The target was the DUF11 domain-containing protein of Thalassolituus oleivorans MIL-1.

Target sequence: MNVLSDPLNGSTNPKAIPGAEVAYQLNIINQGEGESDPDSIQLIDHLAANTPLFVGNFANGSPIELADGTPASTLTLTFTSLDSATDDIDFSNNGGTSFTYIPNPDADGFDPLVTDIRITPKGTMPGSVGGGSPQFTLIYKVKVQ

Starting minibinder sequence: MKLELIRRASLDDDDDDDEAVEVRVSLDADLGEGETASLTATLQFGDLEHRVEVQFRRPRRRR

Structure prediction before any mutation:
Amino acid sequence: MNVLSDPLNGSTNPKAIPGAEVAYQLNIINQGEGESDPDSIQLIDHLAANTPLFVGNFANGSPIELADGTPASTLTLTFTSLDSATDDIDFSNNGGTSFTYIPNPDADGFDPLVTDIRITPKGTMPGSVGGGSPQFTLIYKVKVQ
Amino acid sequence: MKLELIRRASLDDDDDDDEAVEVRVSLDADLGEGETASLTATLQFGDLEHRVEVQFRRPRRRR
Repeated sequence: MNVLSDPLNGSTNPKAIPGAEVAYQLNIINQGEGESDPDSIQLIDHLAANTPLFVGNFANGSPIELADGTPASTLTLTFTSLDSATDDIDFSNNGGTSFTYIPNPDADGFDPLVTDIRITPKGTMPGSVGGGSPQFTLIYKVKVQ
Repeated sequence: MKLELIRRASLDDDDDDDEAVEVRVSLDADLGEGETASLTATLQFGDLEHRVEVQFRRPRRRR
């Protein structure tokens, strides 16, 4: 298993104001020529303390958007409901020990008990063959308390 | 497989990217069957520290 960790590169961070919503964008790019194996991508975000996750719906009907870049990743992210065991989005309230927590959104769509998100896009991501690097972006947000 | 992870945080109500923080991480991995490659990115936004791990698995072959 190969693990790579990079320190924070922003020395002058914006201030997080209580009540502010912070949007995260997570861009994944395959710069190699080899495609991914089917259903081989798993993303786990360990959320900061006191940042309730938005578990309501963006315009796509999901608490997490997947947007393809150019070229497209050809991956899909399926969300049916917060309590579905077969969705591509799962939640933990115990530090990522298990992802069986069913979020209970507040009036604004946030759930402060979620500690981790697991995102498992499905399909095969192409390699970089003659036309740029396939890529996708995951978009989700938290509220600062 | 050569992967790049870019993680960015910004205020949701802000059309201006001046308030964004970005980290980039890359990995060049050659996986055997049943092996996993992981990229971990840590991003600080104000007093908030967020860590994401992206895992790629090579499935075992069927026998």

All structures described here were computed, and the binding outcomes are predictions drawn from them, not measurements.

In the first step, R51->K + R57->K produced no appreciable change in predicted binding. Both replacements kept a positive charge on the binder's fourth strand. Neither version could be placed reliably on the target, so the starting design remained the template, the sequence on which the next replacement was made.

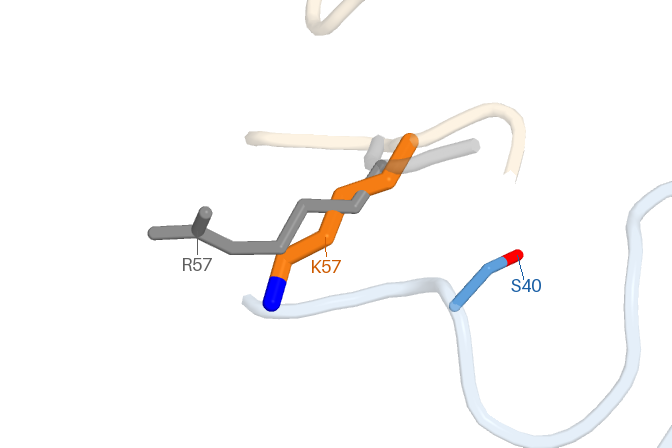
Binder R57->K beside target S40, with the old side chain gray, the new one orange and the target's residues blue. These views use one predicted model apiece and draw its polar contacts as dashes; the discussion ignores those that don't recur across predictions.

Following L3->I, predicted binding was essentially unaltered. This replacement on the first strand merely moved the branch point of a hydrophobic side chain. The binder still lacked a well-defined position on the target, and the template was retained.

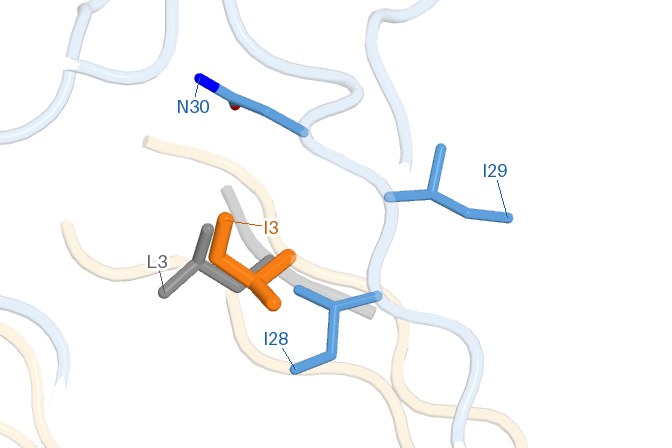
Binder L3->I with target I28, I29 and N30.

Introducing H50->D was predicted to make binding far tighter. A defined complex now emerged, in which D50, on the fourth strand, lay against target Y24. It also sat near target D45, where like charges should repel, so charge pairing did not explain the gain. The smaller side chain may simply have fitted better. This variant became the template.

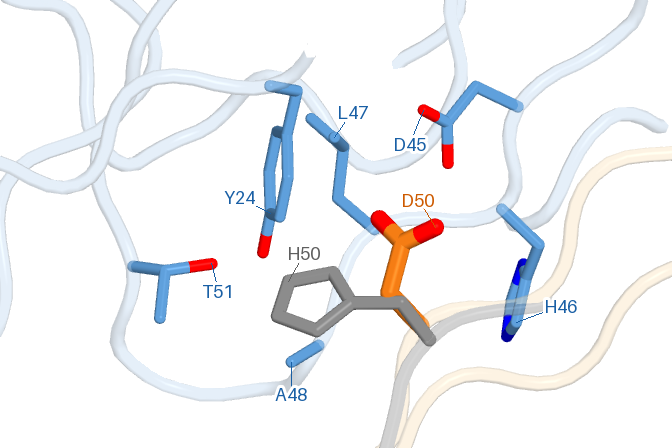
Binder H50->D among target Y24, D45, H46, L47, A48 and T51.

D50->F likely disfavored complex formation, and by a wide margin. Phenylalanine removed the like charge near target D45, yet the model no longer settled on a reliable pose. Since histidine had behaved similarly, the site appeared to suit a ring poorly, although the effects of size and charge were not separated. D50 stayed.

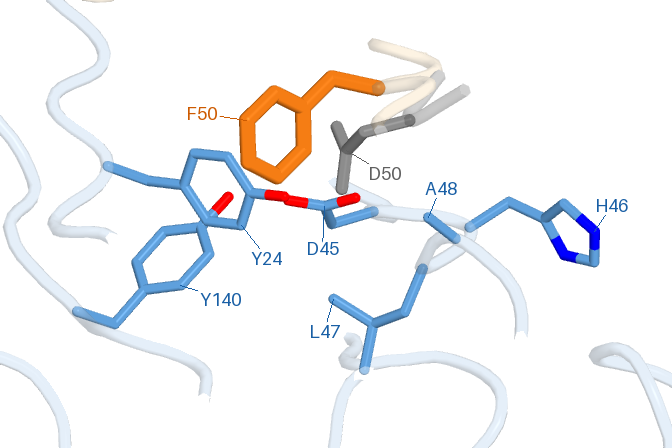
Binder D50->F, overlaid on the earlier design's pose, near target Y24, D45 and Y140.

According to the prediction, E19->Q + R51->T made the binder worse at holding the target. Loop residue E19 had rested on target P14, and R51 had hydrogen bonded to target H46, backbone to backbone. Neither new residue kept a steady contact. The binder shifted, also losing packing against target N30 and Y24. The blame could not be apportioned, and both replacements were dropped.

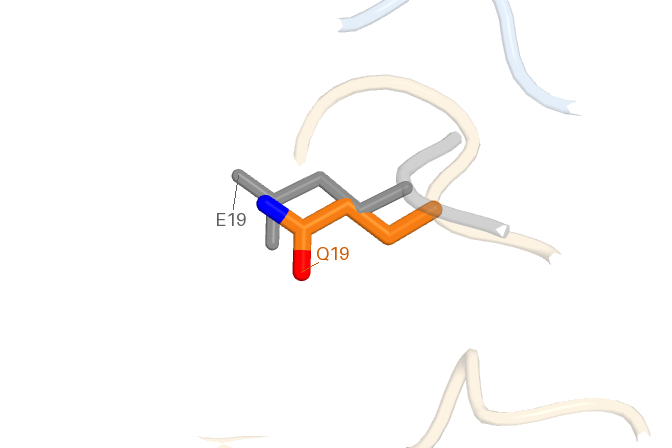
Binder E19->Q, with the old binder overlaid on the new pose and no target residue near enough to draw.

The V21->I variant seemed, in the model, to bind about as strongly as the template. V21, on the second strand, had touched target L4, whereas isoleucine found no lasting partner. As the binder shifted, its D12 lost a salt bridge to target K141, while its L43, F45 and D50 formed new contacts with target Y24. These changes may have cancelled out, and the template stood.

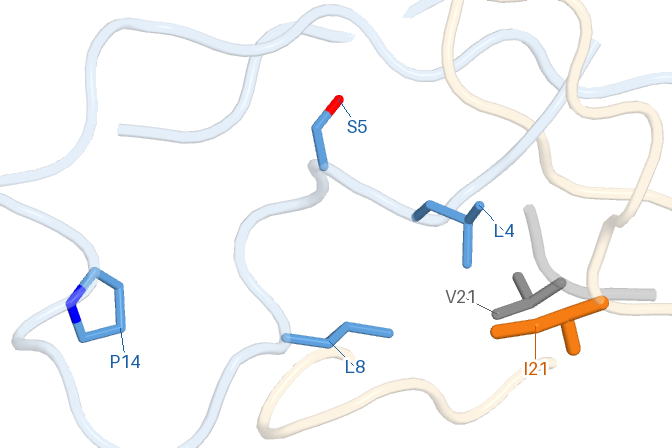
Binder V21->I with target L4, S5, L8 and P14.

What R8->D produced was weaker predicted binding. R8 had joined the first strand to target Q25 through backbone hydrogen bonding, but D8 made no steady contact, and the binder adopted a different pose. Aspartate is a poor strand former and may have undermined the pairing. Arginine was kept.

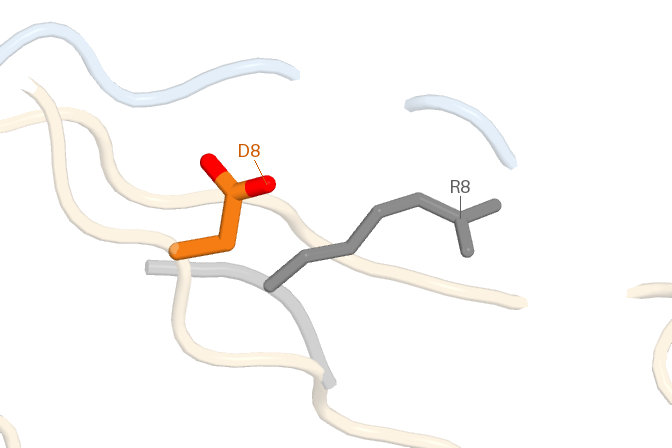
Binder R8->D, with the old binder overlaid on the new pose and no target residue within drawing range.

After R51->E, modeled binding remained about the same. The backbone bond to target H46 survived the charge reversal, although binder L48 lost contact with target A16. Position 51 therefore seemed to contribute mainly through its backbone. The template was unchanged.

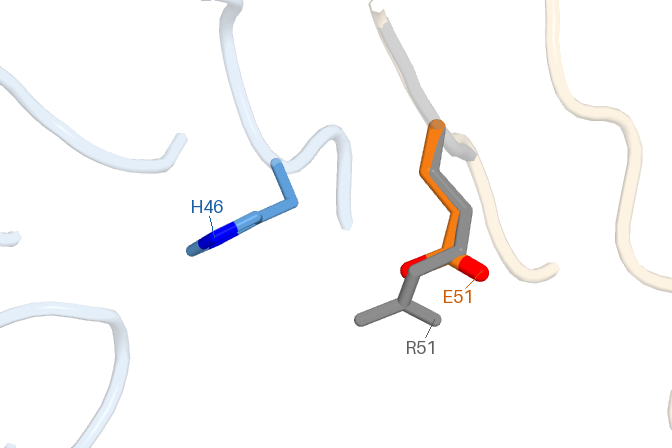
Binder R51->E beside target H46.

Adding L3->I + F56->V was expected to weaken binding. I3 met target N30 just as leucine had. On the fourth strand, however, F56 had spread across target E35, S36, I41 and M125, while the smaller valine only grazed S40 and I41, and the pose shifted. Lost aromatic packing was a plausible cause, though F56->V was never tried alone. The pair was discarded.

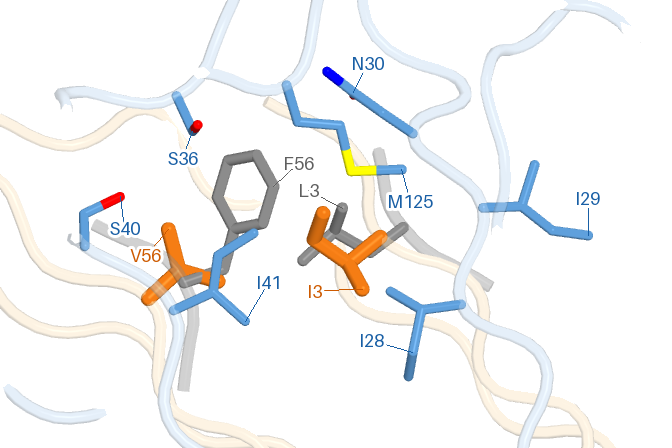
Binder L3->I + F56->V with target I28, I29, N30, S36, S40, I41 and M125.

L43->F + Q44->F probably hindered complex formation. On the third strand, position 43 had no steady partner before or after, while position 44 went from brushing target M1 and N2 to packing on target N9. The binder moved, however: its R7 lost a hydrogen bond to target Y140, D50 left target Y24 for L47 and A48, and V54 left target I28. The new contacts apparently did not repay these losses, and neither replacement was kept.

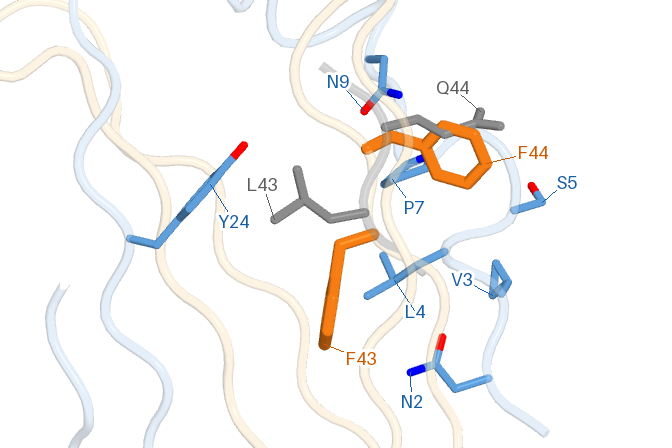
Binder L43->F + Q44->F near target N2, L4, P7, N9 and Y24.

The prediction for A41->G + E49->L was a poorer hold on the target. Position 41 made no steady contact in either form. E49 had lightly touched target H46, L47 and A48, and leucine reached only A48 in a shifted pose. These faint contacts explained little, although glycine may have loosened the third strand. The template was retained.

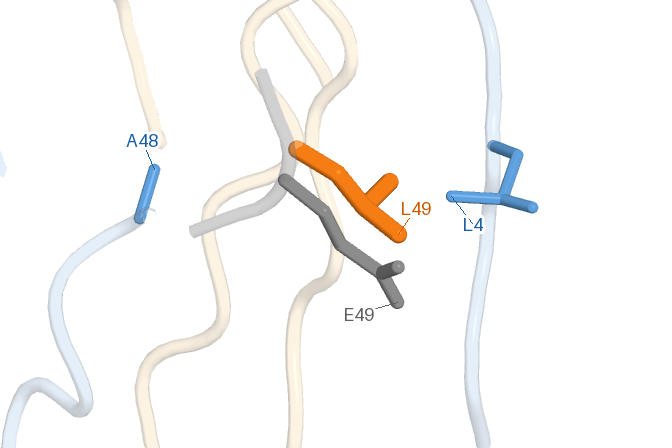
Binder E49->L with target L4 and A48.

The T42->S + E53->A variant appeared to bind far less strongly than the template in the model. S42 skimmed target P7, L8 and N9, where threonine had made no steady contact, and A53 preserved the backbone bond to target I44. The pose shifted, and binder L48 came away from target A16 and A48. The local contacts did not account for so large a decline, and the pair was set aside.

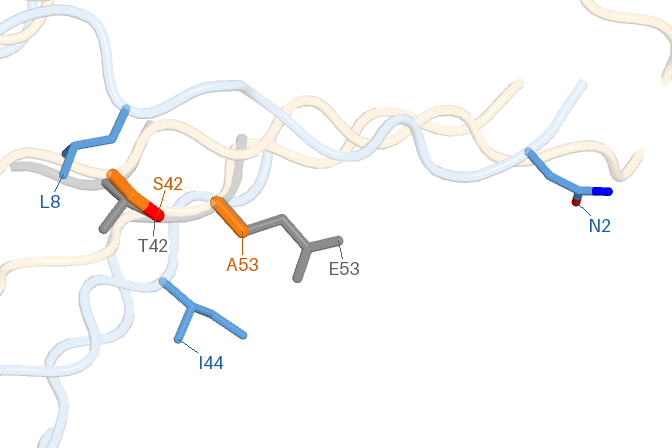
Binder T42->S + E53->A with target N2, L8 and I44.

D12->I + P59->R produced tighter predicted binding. Both positions lay in loops. D12 had formed a salt bridge with target K141 but sat near the like charge of target E21. Isoleucine gave up both interactions, kept the backbone bond to E21, and packed against target E21, V22, A23 and K141. P59 had rested on target E35, S36 and D37. Arginine, which unlike proline has a backbone NH to donate, added backbone bonding and a salt bridge to E35 in this acidic loop. Binder R51 also gained a hydrogen bond to target H46. Either replacement could have helped, and both entered the template.

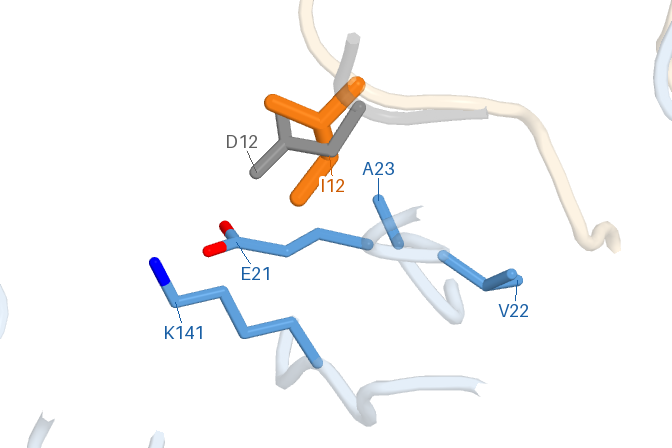
Binder D12->I with target E21, V22, A23 and K141.

Following V23->I + R59->V, predicted binding was reduced. I23 reached target D6, where valine had lacked a steady partner. V59 packed on and hydrogen bonded to target D37 but lost the backbone pairing and salt bridge with E35, and binder F56 left target E35 and S36. This suggested, without isolating it, a benefit from positive charge beside the acidic loop. The template stood.

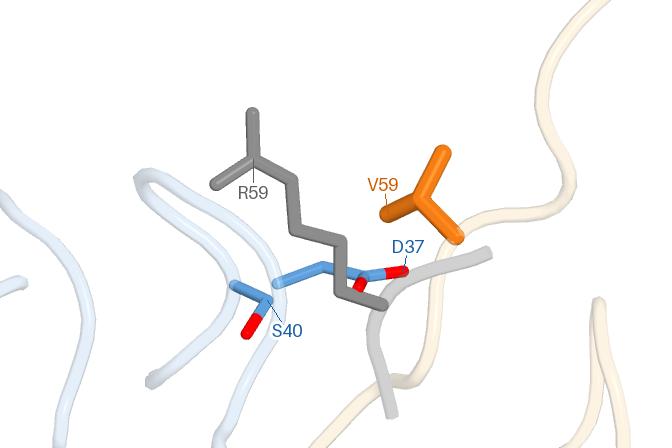
Binder R59->V near target D37 and S40, with the old binder overlaid on the new pose.

Introducing A9->V was predicted to loosen binding. Both residues lay against target Y24 from the first strand, but with valine, binder E49 lost its backbone bond to target A48. The added bulk may have nudged the fourth strand out of place. Alanine stayed.

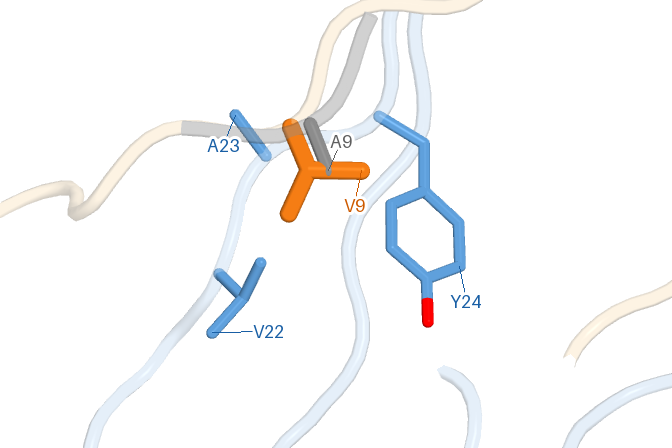
Binder A9->V with target V22, A23 and Y24.

E4->Q likely worked against complex formation. Glutamine maintained the first strand's backbone bonding and packing with target I29 but lost the hydrogen bond to target Q31. Farther away, binder R51 lost a hydrogen bond to target H46, and R59 left target P38. A carboxylate is a stronger acceptor than an amide, which may explain the preference for E4, and it was kept.

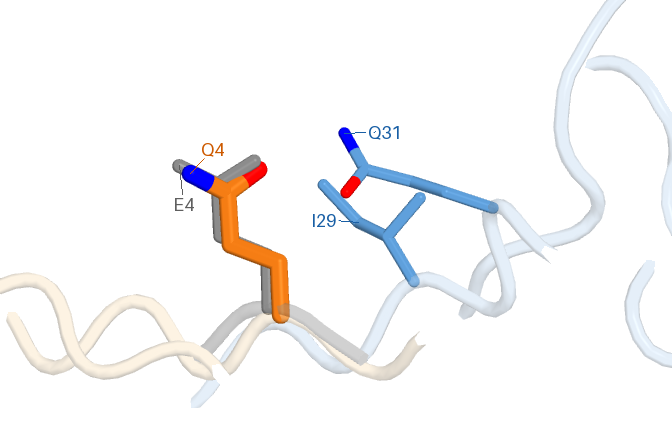
Binder E4->Q with target I29 and Q31.

According to the prediction, L3->I + R51->E made the binder better at holding the target. I3 now packed on target I28 as well as N30. E51 kept the backbone bond to target H46 while giving up arginine's other contacts there. The binder's N-terminal end also resettled: M1 met target S36, K2 bonded to N30 instead of G32, and E4 packed on Q31 instead of I29. Each replacement had been neutral alone on an earlier template, so the gain may have depended on their combination or on the intervening changes. Both were adopted.

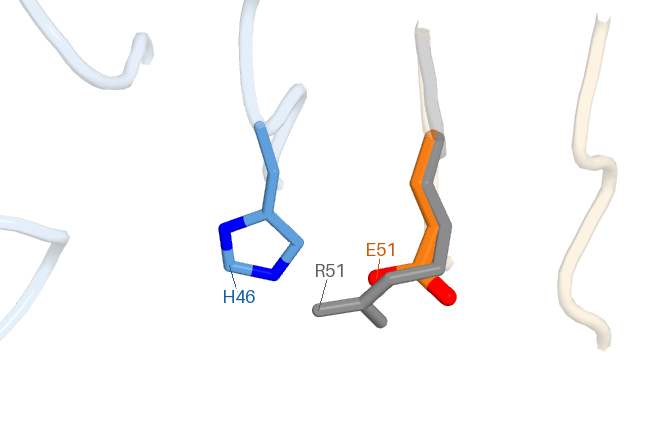
Binder R51->E next to target H46.

The G46->K variant seemed to bind less strongly than the template in the model. This loop glycine had scarcely reached target P14, whereas lysine packed on target P14, K15 and A16, and binder D47 gained contacts alongside it. Yet the new contacts of binder M1, K2 and E4 from the previous step disappeared. The loop may have needed glycine's flexibility, and the replacement was dropped.

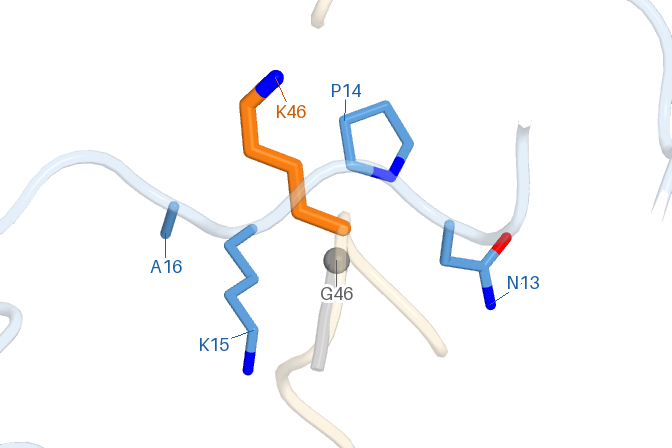
Binder G46->K with target N13, P14, K15 and A16.

The best design thus carried L3->I + D12->I + H50->D + R51->E + P59->R. It formed a confidently modeled interface and was predicted to bind far better than the starting design.

Final sequence: MKIELIRRASLIDDDDDDEAVEVRVSLDADLGEGETASLTATLQFGDLEDEVEVQFRRRRRRR

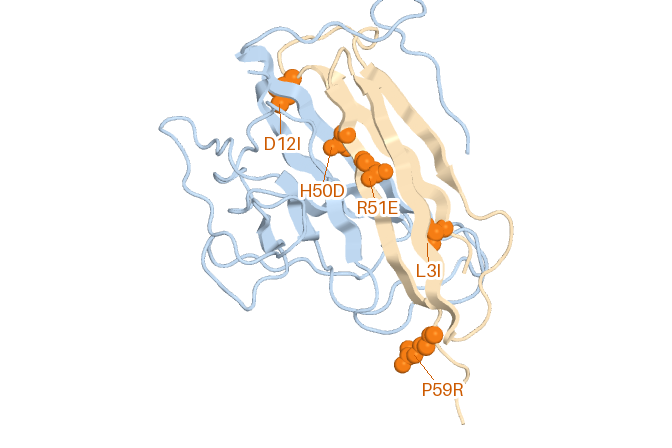
The final complex, with the target pale blue, the binder pale orange and side chains differing from the start as orange spheres.

The predictions favored a binder that paired backbone to backbone with the target along two stretches. Binder residues 2 to 12 followed the target from Q31 to E21, while residues 51 to 59 ran from H46 to E35. Between these stretches, hydrophobic binder residues I3, L5, V52 and V54 covered target L26, I28 and L43, and binder R7 engaged target D45 and Y140. Around target Y24, the models preferred small side chains, with alanine at binder position 9 and aspartate at 50. They also favored glutamate at 4 near target Q31, glycine at 46 and, on the evidence of paired replacements, isoleucine at 3 and 12, phenylalanine at 56 and arginine at 59 beside the target's acidic loop. Position 51 accepted either charge. The predictions argued against a ring at 50, extra bulk at 9, aspartate at 8, and new peripheral contacts gained at the expense of those along the paired strands.